Scientist: The target is an XRE family transcriptional regulator from Corynebacterium, possibly just one domain of it. The site spans helical surfaces and nearby loops, and the binder is an antibody Fv.

Target: MTNATHLAGVIPAWEVRHRIQRAREVAGLRQPQLAEAIGVSRATLANVEQGVREPRRGELIAIAFATGVDLQWLETGNAPAGNDPEGGVMVGHQGLEPRTR

Starting Fv: VH: EVQLVESGGGLVQPGGSLRLSCAASGFTVSLKPMNWVRQAPGKGLEWVGEIRFIANKSTTHYAESVKGRFTISRDDSKNSLYLQMNSLKTEDTAVYYCARQVYGFSPDVSSKNLLGPWGQGTTVTVSS VL: DIVMTQTPLSLSVTPGQPASISCKSSQSLLHRYGLTYPNWVLQKPGQSPQRLIYEVSNRDSGVPDRFSGSGSGTDFTLKISRVEAEDVGVYYCMQILGPTTFGQGTKLEIK

Predicted starting complex, target first:
Amino acid sequence: MTNATHLAGVIPAWEVRHRIQRAREVAGLRQPQLAEAIGVSRATLANVEQGVREPRRGELIAIAFATGVDLQWLETGNAPAGNDPEGGVMVGHQGLEPRTR
Amino acid sequence: EVQLVESGGGLVQPGGSLRLSCAASGFTVSLKPMNWVRQAPGKGLEWVGEIRFIANKSTTHYAESVKGRFTISRDDSKNSLYLQMNSLKTEDTAVYYCARQVYGFSPDVSSKNLLGPWGQGTTVTVSS
Amino acid sequence: DIVMTQTPLSLSVTPGQPASISCKSSQSLLHRYGLTYPNWVLQKPGQSPQRLIYEVSNRDSGVPDRFSGSGSGTDFTLKISRVEAEDVGVYYCMQILGPTTFGQGTKLEIK
């Protein structure tokens, strides 16, 4: 925080845990369903979404495949070039098939 | 324990139809990509088609040799995968397997993505 | 479709000796997320296929460490450091980047 914090509001950062929760919600999945889809327990996913522990990159990749949310957005909060700047609405490649152009 | 059990195979004449079923237990069939793979007598494995897990759509894809004749579907209430086979040809004679595709997490490794486990298979014979 | 080409198609090995199977894809198996998607499966006589190696070099659960995978891009190799009698069967490379395709299979036999 700067010395001017009493004059300006704080802008909360989007953390990776918030983007994971949002990816799950956009995909229409409850925690048990996403946990099953990526091969972890519900408690493991809940701990990641609550910030109890940091997600591993392998978990983020599995979440991206299971939800269709872009991995770059999930990892960084930044949308891929030429897409929604507010995050993960672009449907990426489902599973392992390359995107049709 | 994950188990996949195929059924519905049999003898059918060319031009006929069959519907194969794959009953799944130990996992939710709609939460994983599912595949059909076949093996003609004495031959190698040949992929037939898939139905993918949704982000927006459950898309299906087929091998060129079956496209337009075969249809893959799921029934979530029965936790089952289906293969509707129409306009059958003698070259469709094979053992048909269903197989789950796993997206997952491996400790200390990146994402785990592989095809399996596989069912025991069901035999389809297309013959006059 | 991505074509997977295996060599050799048949392999006869003295127990305890190494074996090596090559697989080439008609195009790179690198996904835009940076993962490479060949898999190896084994079909033992009279059985359904079983998983061996995923994502080039990762052994599936329960696969002995005498099995190893390697490669990149379009060229992949499965090695068995010391072949045992239980290793007999047909080995398939496959890809899951696009619509799944299999190599022709390599039949491994014991001399």
């Amino acid at each position: 925080m700067t010395n001017a914090t009493h004059l300006a509001g704080v802008i909360p950062a989007w953390e990776v845990r918030h983007r994971i929760q949002r990816a799950r919600e956009v995909a229409g999945l409850r925690q048990p369903q996403l946990a099953e889809a990526i091969g972890v327990s519900r408690a493991t996913l809940a701990n990641v979404e609550q910030g109890v522990r940091e997600p591993r990159r392998g978990e983020l990749i599995a979440i991206a495949f299971a939800t269709g949310v872009d991995l770059q957005w999930l990892e960084t909060g930044n949308a891929p070039a030429g897409n929604d700047p507010e995050g993960g609405v672009m449907v990426g490649h489902q599973g392992l098939e390359p995107r049709t152009r | 324990e994950v188990q996949l059990v195929e059924s519905g195979g049999g003898l059918v004449q060319p031009g006929g139809s069959l519907r194969l079923s794959c009953a799944a237990s130990g996992f939710t069939v709609s939460l994983k990509p599912m595949n059909w793979v076949r093996q003609a007598p004495g031959k190698g494995l040949e992929w037939v088609g898939e139905i993918r897990f949704i982000a927006n759509k459950s898309t299906t894809h087929y091998a060129e040799s079956v496209k337009g004749r075969f249809t893959i579907s799921r029934d979530d209430s029965k936790n089952s995968l289906y293969l509707q086979m129409n306009s059958l040809k003698t070259e469709d004679t094979a053992v048909y397997y269903c197989a789950r595709q796993v997206y997952g997490f491996s400790p200390d490794v990146s994402s785990k993505n592989l095809l399996g486990p596989w069912g025991q298979g069901t035999t389809v014979t297309v013959s006059s | 479709d991505i074509v997977m080409t295996q060599t050799p198609l048949s392999l006869s090995v003295t127990p305890g000796q190494p074996a090596s199977i090559s697989c080439k894809s008609s195009q790179s198996l690198l996904h835009r997320y940076g993962l490479t998607y060949p898999n190896w499966v084994l079909q033992k006589p009279g059985q359904s296929p079983q998983r061996l190696i995923y994502e080039v070099s990762n052994r599936d659960s329960g696969v002995p460490d005498r099995f190893s995978g390697s490669g990149s891009g379009t060229d992949f190799t499965l090695k068995i450091s010391r072949v045992e009698a239980e290793d007999v069967g047909v080995y398939y490379c496959m890809q899951i980047l696009g619509p799944t395709t299999f190599g022709q299979g390599t039949k491994l036999e014991i001399k």

Where does the antibody make contact?

Colleague: All the structures here are modeled, so every effect on binding is a prediction, not a measurement. H: and L: mark the heavy and light chains, unprefixed residues are the target's, and numbering runs sequentially along each chain. CDR-H1 meets Gln33, Glu36 and Ala37, while CDR-H3 and CDR-L1 gather around Phe65. Each variant is compared with the parent sequence, the best design so far.

Scientist: What does H:Ala55→Gly do in CDR-H2?

Colleague: Predicted binding is about the same. Alanine only grazes Ala27 and Thr67. With glycine the pose shifts, and backbone hydrogen bonds link H:Gly55 to Ala66 and H:Asn56 to Ala27. Added flexibility may offset those bonds, and alanine stays.

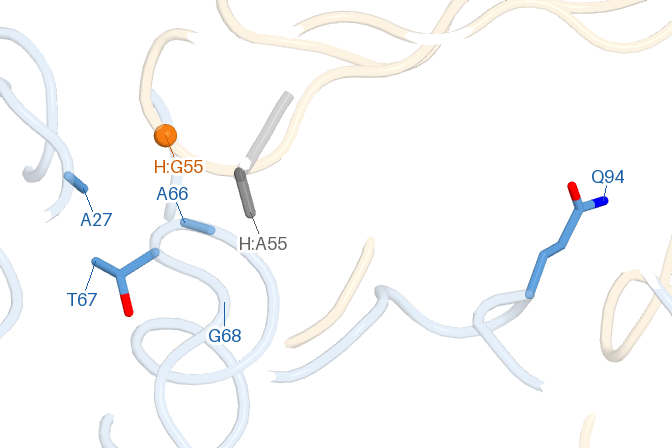
H:Ala55→Gly near Ala27, Ala66 and Thr67, with the old side chain gray, the new orange and target residues blue. Here and below, any dashes link polar atoms that lie close in one sampled model; the text counts only contacts that most of the models share.

Scientist: And H:Lys32→Tyr + H:Phe53→Asn + H:Asn113→Ile, one in each heavy-chain CDR?

Colleague: Together they are predicted to improve binding greatly. H:Lys32 hydrogen-bonds to the backbone of Glu36 and Ala37; tyrosine packs against both and bonds to Glu36's backbone and side chain. H:Asn53 replaces phenylalanine's packing on Ala66 with a hydrogen bond to its backbone. H:Ile113 puts a nonpolar group against Phe65, where asparagine had no stable contact. The pose shifts, adding a bond from H:Asn56 to Phe65's backbone and packing of H:Phe105 on Val40. No single swap can take the credit, and all three enter the parent sequence.

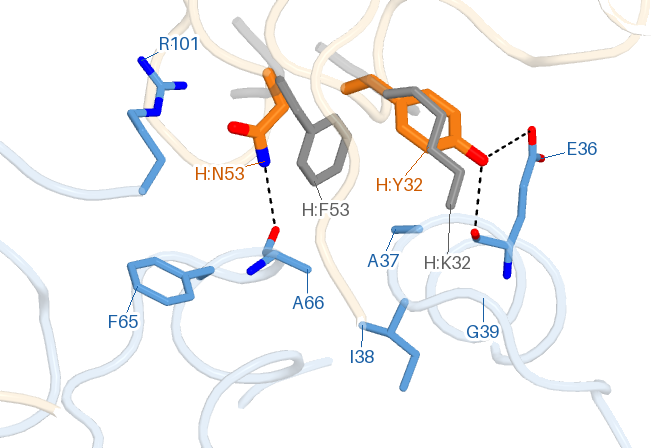
H:Lys32→Tyr + H:Phe53→Asn with Glu36, Ala37, Phe65 and Ala66.

Scientist: What about H:Asn56→Leu in CDR-H2?

Colleague: It is about as likely to bind, by the model, and is not kept. Leucine gives up the bond to Phe65's backbone and only brushes Phe65, Thr67 and Gly68, suggesting that this bond is dispensable.

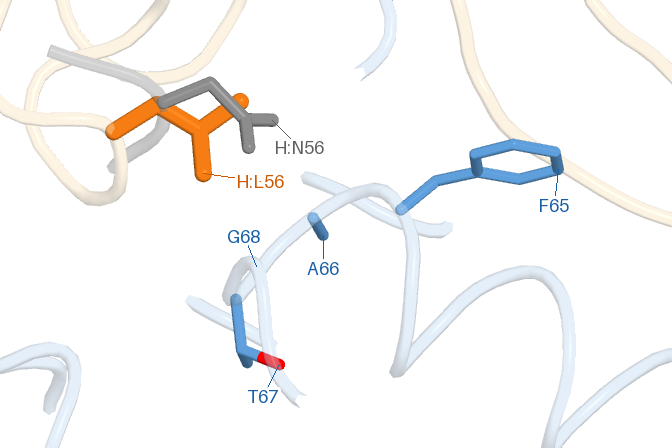
H:Asn56→Leu beside Phe65, Thr67 and Gly68.

Scientist: How does L:Pro99→Met fare in CDR-L3?

Colleague: Predicted binding hardly changes. Proline has no lasting target contact, and methionine only just reaches Leu96, probably burying too little surface to matter. Proline stays.

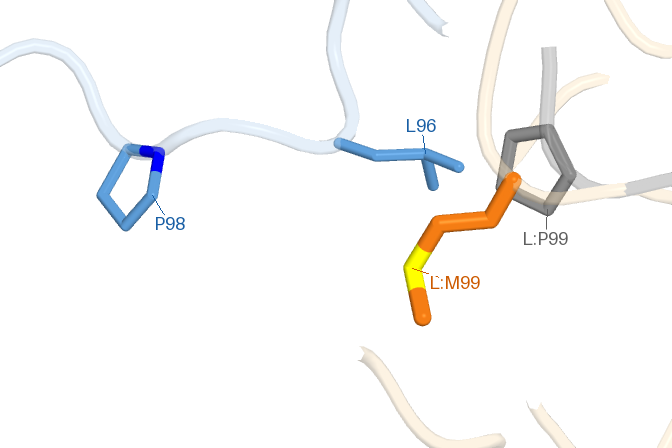
L:Pro99→Met near Leu96 and Pro98.

Scientist: What happens with H:Asn53→Ile?

Colleague: That is predicted to impair binding severely. Isoleucine rests against Ala66, but its side chain cannot form asparagine's hydrogen bond. The H:Asn56 bond and the H:Phe105 contact with Val40 also go. The backbone here seems to want a polar partner, so asparagine remains.

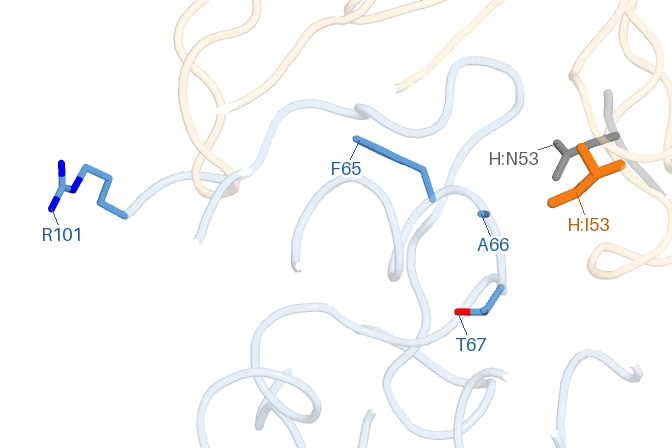
H:Asn53→Ile beside Phe65, Ala66 and Thr67.

Scientist: And H:Asn56→Val?

Colleague: The prediction is essentially unchanged, and the parent sequence stands. The pose shifts, and valine, like leucine, trades the bond to Phe65 for glancing contacts. This position appears tolerant.

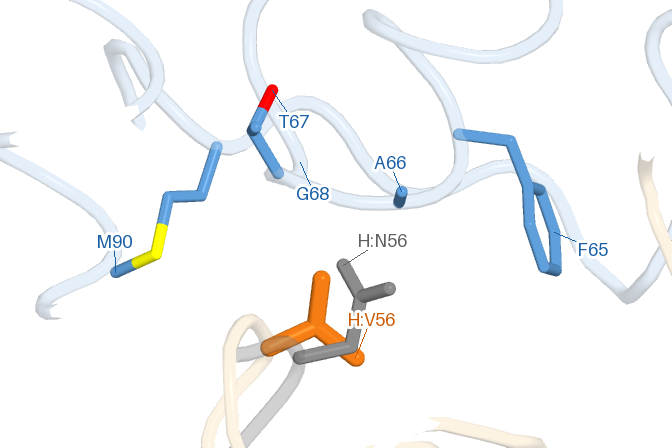
H:Asn56→Val with Phe65, Thr67 and Gly68.

Scientist: What about H:Thr28→Tyr + H:Pro107→Trp + L:Arg32→Ile?

Colleague: This variant is far less likely to bind, by the model, and is dropped. In the parent sequence, H:Thr28 in CDR-H1 hydrogen-bonds to Glu36, H:Pro107 in CDR-H3 skims Arg56, and L:Arg32 in CDR-L1 forms a salt bridge with Asp70, though near the like-charged Arg99. The variant cannot be placed reliably on the target. Lost polar bonds or added bulk could be responsible, but the swaps cannot be separated.

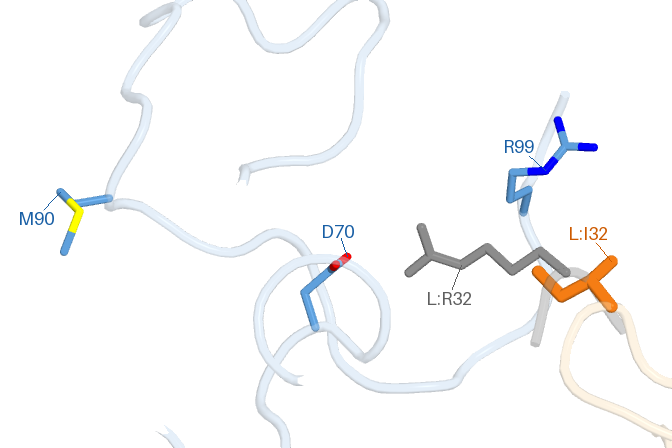
L:Arg32→Ile near Asp70, Met90 and Arg99.

Scientist: What does H:Phe105→Tyr do in CDR-H3?

Colleague: It is predicted to improve binding and joins the parent sequence. The ring still lies against Val40, Gly58 and Glu59, now also meeting Arg56, and the backbone hydrogen-bonds to Ile38's backbone. A hydroxyl plausibly suits these partly charged surroundings. Elsewhere, H:Glu50 gains a salt bridge with Arg99, and L:His31 and L:Arg32 pack against Glu97.

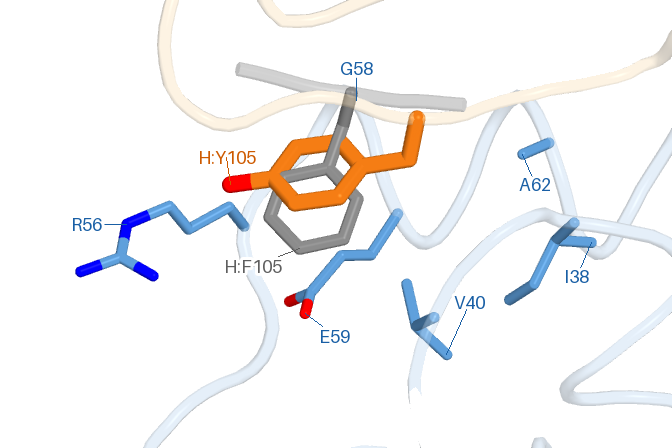
H:Phe105→Tyr among Ile38, Val40, Arg56, Gly58 and Glu59.

Scientist: And H:Leu31→Lys in CDR-H1?

Colleague: Binding is predicted to be badly impaired, so leucine stays. It packs against Gln33 and Glu36, whereas lysine yields no dependable arrangement of the complex. A nearby glutamate is apparently not enough to justify replacing that packing with a positive charge.

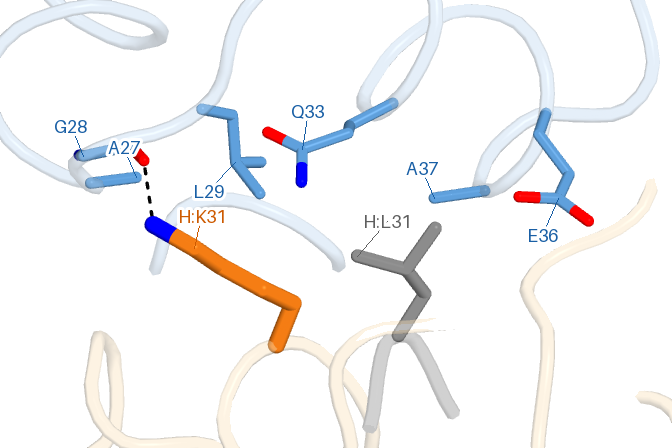
H:Leu31→Lys near Gln33, Glu36 and Ala37.

Scientist: How about L:Leu30→Thr in CDR-L1?

Colleague: By the model, it is much less likely to bind, and it is discarded. Neither residue holds a target contact. The pose shifts, and H:Glu50, H:Arg52 and H:His61 part from Arg99. Leucine might support the loop's shape, but the contacts don't establish a cause.

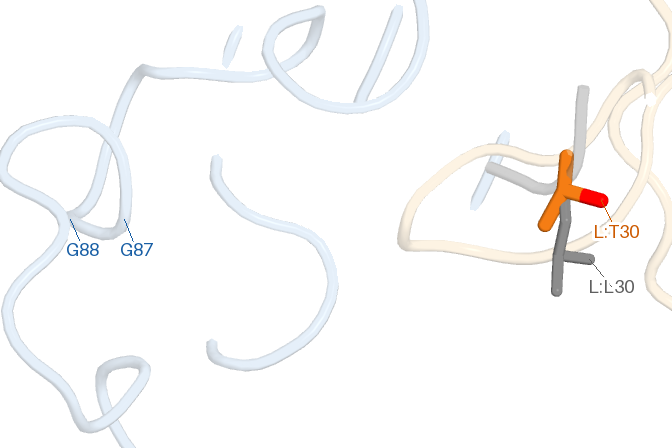
L:Leu30→Thr with Gly87 and Gly88.

Scientist: What follows from H:Tyr103→Pro in CDR-H3?

Colleague: The swap is predicted to impair binding. Tyrosine covers Phe65 and Ala66; proline meets Ala62 and Phe65 in a shifted pose. H:Tyr105 gains contacts with Ile38, while those to Arg99 disappear. Proline's smaller surface and constrained backbone may fit less well, and tyrosine is retained.

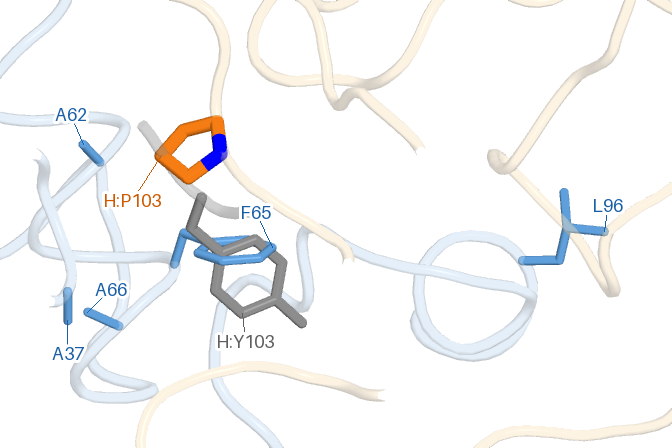
H:Tyr103→Pro beside Ala62, Phe65 and Ala66.

Scientist: And L:Thr100→Val in CDR-L3?

Colleague: Predicted binding holds level, and threonine stays. Neither side chain engages the target consistently. The same Arg99 contacts vanish here too, so their loss alone probably doesn't explain the previous two outcomes.

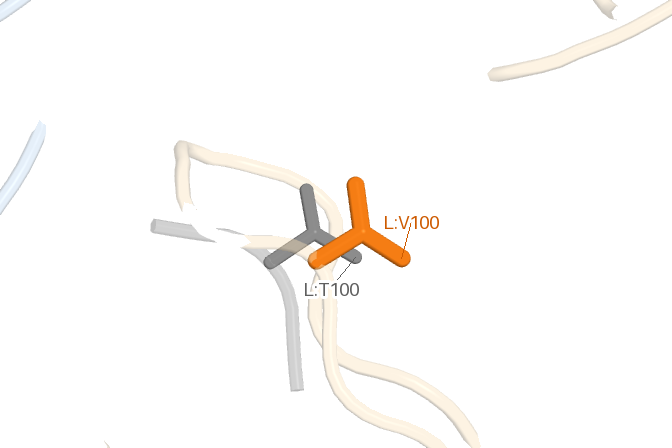
L:Thr100→Val, with no target residue close enough to draw.

Scientist: What about H:Leu31→Val?

Colleague: It is predicted to impair binding sharply and is set aside. Valine packs against Glu36 and Ala37 but loses leucine's contact with Gln33, and the heavy chain's Arg99 contacts go. Taken with lysine, this suggests that both leucine's reach and its nonpolar character matter.

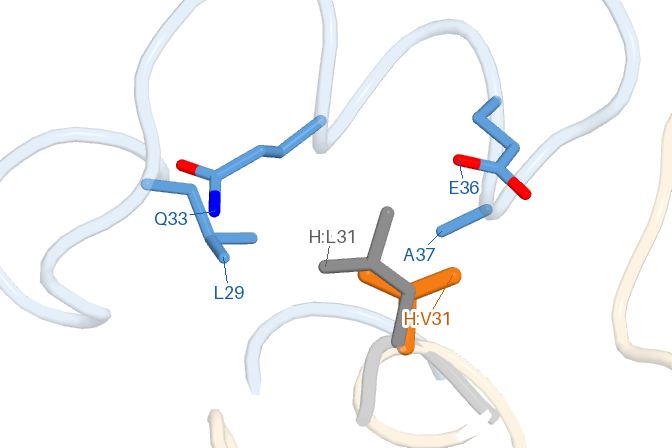
H:Leu31→Val near Gln33, Glu36 and Ala37.

Scientist: How does L:Arg32→Lys compare?

Colleague: The variant is less likely to bind, by the model. Arginine forms salt bridges with Asp70 and Glu97 and lies against Met90. Lysine keeps the charge but holds no stable contact as the pose shifts. Arginine's broad guanidinium group may span the two acids better, and it stays.

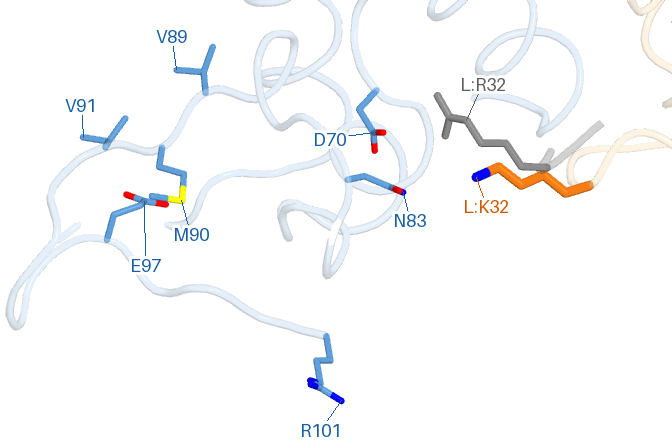
L:Arg32→Lys with Asp70, Met90 and Glu97.

Scientist: And H:Arg52→Asn in CDR-H2?

Colleague: There is little predicted difference, so the parent sequence stands. Arginine hydrogen-bonds to the backbone of Gly95 and Glu97, while asparagine merely brushes Gln94 and Gly95. But arginine also sits against the positive Arg99, so relieved repulsion may balance the lost bonds.

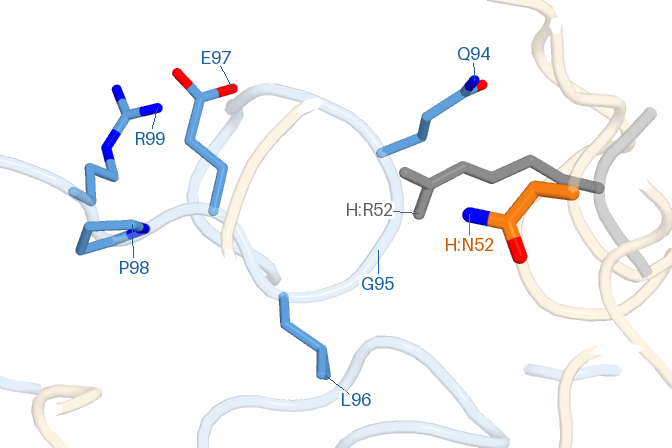
H:Arg52→Asn near Gln94, Gly95, Glu97 and Arg99.

Scientist: What does H:Thr28→Lys do?

Colleague: It makes the antibody far less likely to bind, by the model. Threonine hydrogen-bonds to Glu36 through both backbone and side chain. Lysine scarcely touches that residue, and H:Tyr32 loses its packing there too. A short, well-placed donor seems to suit Glu36 better than a flexible opposite charge, and threonine remains.

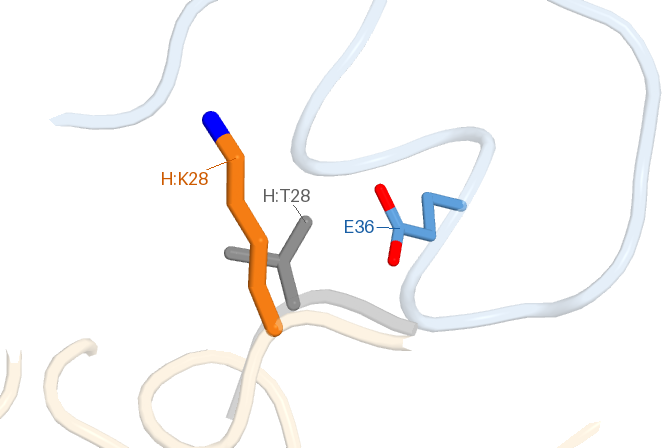
H:Thr28→Lys beside Glu36.

Scientist: What about L:Leu97→Phe in CDR-L3?

Colleague: This is predicted to impair binding and is not kept. Leucine's backbone pairs with the backbone of Gly95 and Leu96. Phenylalanine's pairs with Glu97 instead, with packing against Glu97 and Pro98, as the pose shifts and the Arg99 contacts go. The larger ring may force a less favorable fit against this loop.

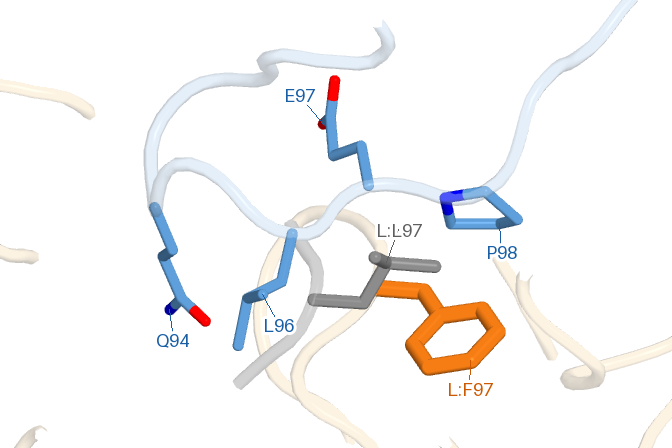
L:Leu97→Phe with Leu96, Glu97 and Pro98.

Scientist: And H:Ser110→Gly in CDR-H3?

Colleague: The variant is more likely to bind, by the model, and becomes the parent sequence. Serine and glycine both only graze Gly58, but neighboring H:Ser111 now packs against Gly58 and Ile61, while L:His31 and L:Arg32 lose their packing on Glu97. Glycine may let the loop settle closer to the helix.

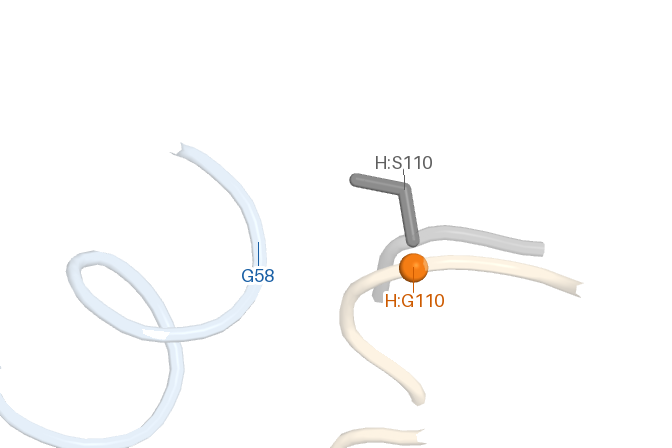
H:Ser110→Gly beside Gly58.

Scientist: Which design ranks highest overall?

Colleague: The one carrying H:Lys32→Tyr + H:Phe53→Asn + H:Phe105→Tyr + H:Ser110→Gly + H:Asn113→Ile. By the model it is far more likely to bind than the start, and its interface is predicted with confidence.

Its sequence: VH: EVQLVESGGGLVQPGGSLRLSCAASGFTVSLYPMNWVRQAPGKGLEWVGEIRNIANKSTTHYAESVKGRFTISRDDSKNSLYLQMNSLKTEDTAVYYCARQVYGYSPDVGSKILLGPWGQGTTVTVSS VL: DIVMTQTPLSLSVTPGQPASISCKSSQSLLHRYGLTYPNWVLQKPGQSPQRLIYEVSNRDSGVPDRFSGSGSGTDFTLKISRVEAEDVGVYYCMQILGPTTFGQGTKLEIK

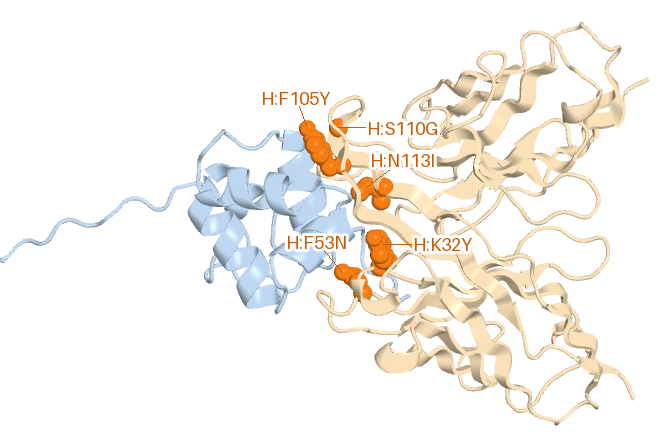
The final complex, with the target pale blue, the binder pale orange and side chains that differ from the start as orange spheres.

Scientist: So what does this target want from a binder?

Colleague: Around Gln33, Glu36 and Ala37, the predictions favor neutral hydrogen bonding and close packing: a short hydroxyl side chain at H:Thr28 and nonpolar reach at H:Leu31. Around Phe65 they favor an aromatic ring at H:Tyr103, with a small amide at H:Asn53 to meet Ala66's backbone. H:Tyr32 and H:Ile113 fit these patterns, though neither is tested alone. CDR-H3 does best with a polar aromatic at H:Tyr105 and a minimal residue at H:Gly110. In the light chain, the predictions favor L:Arg32 facing the acidic loop residues, along with L:Leu30 and L:Leu97.

They disfavor lysine in place of H:Thr28, H:Leu31 or L:Arg32, shortening H:Leu31, making H:Asn53 hydrophobic, proline for H:Tyr103, threonine for L:Leu30 and a ring at L:Leu97. H:Arg52, H:Ala55, H:Asn56, L:Pro99 and L:Thr100 tolerate the swaps tried, with no predicted gain.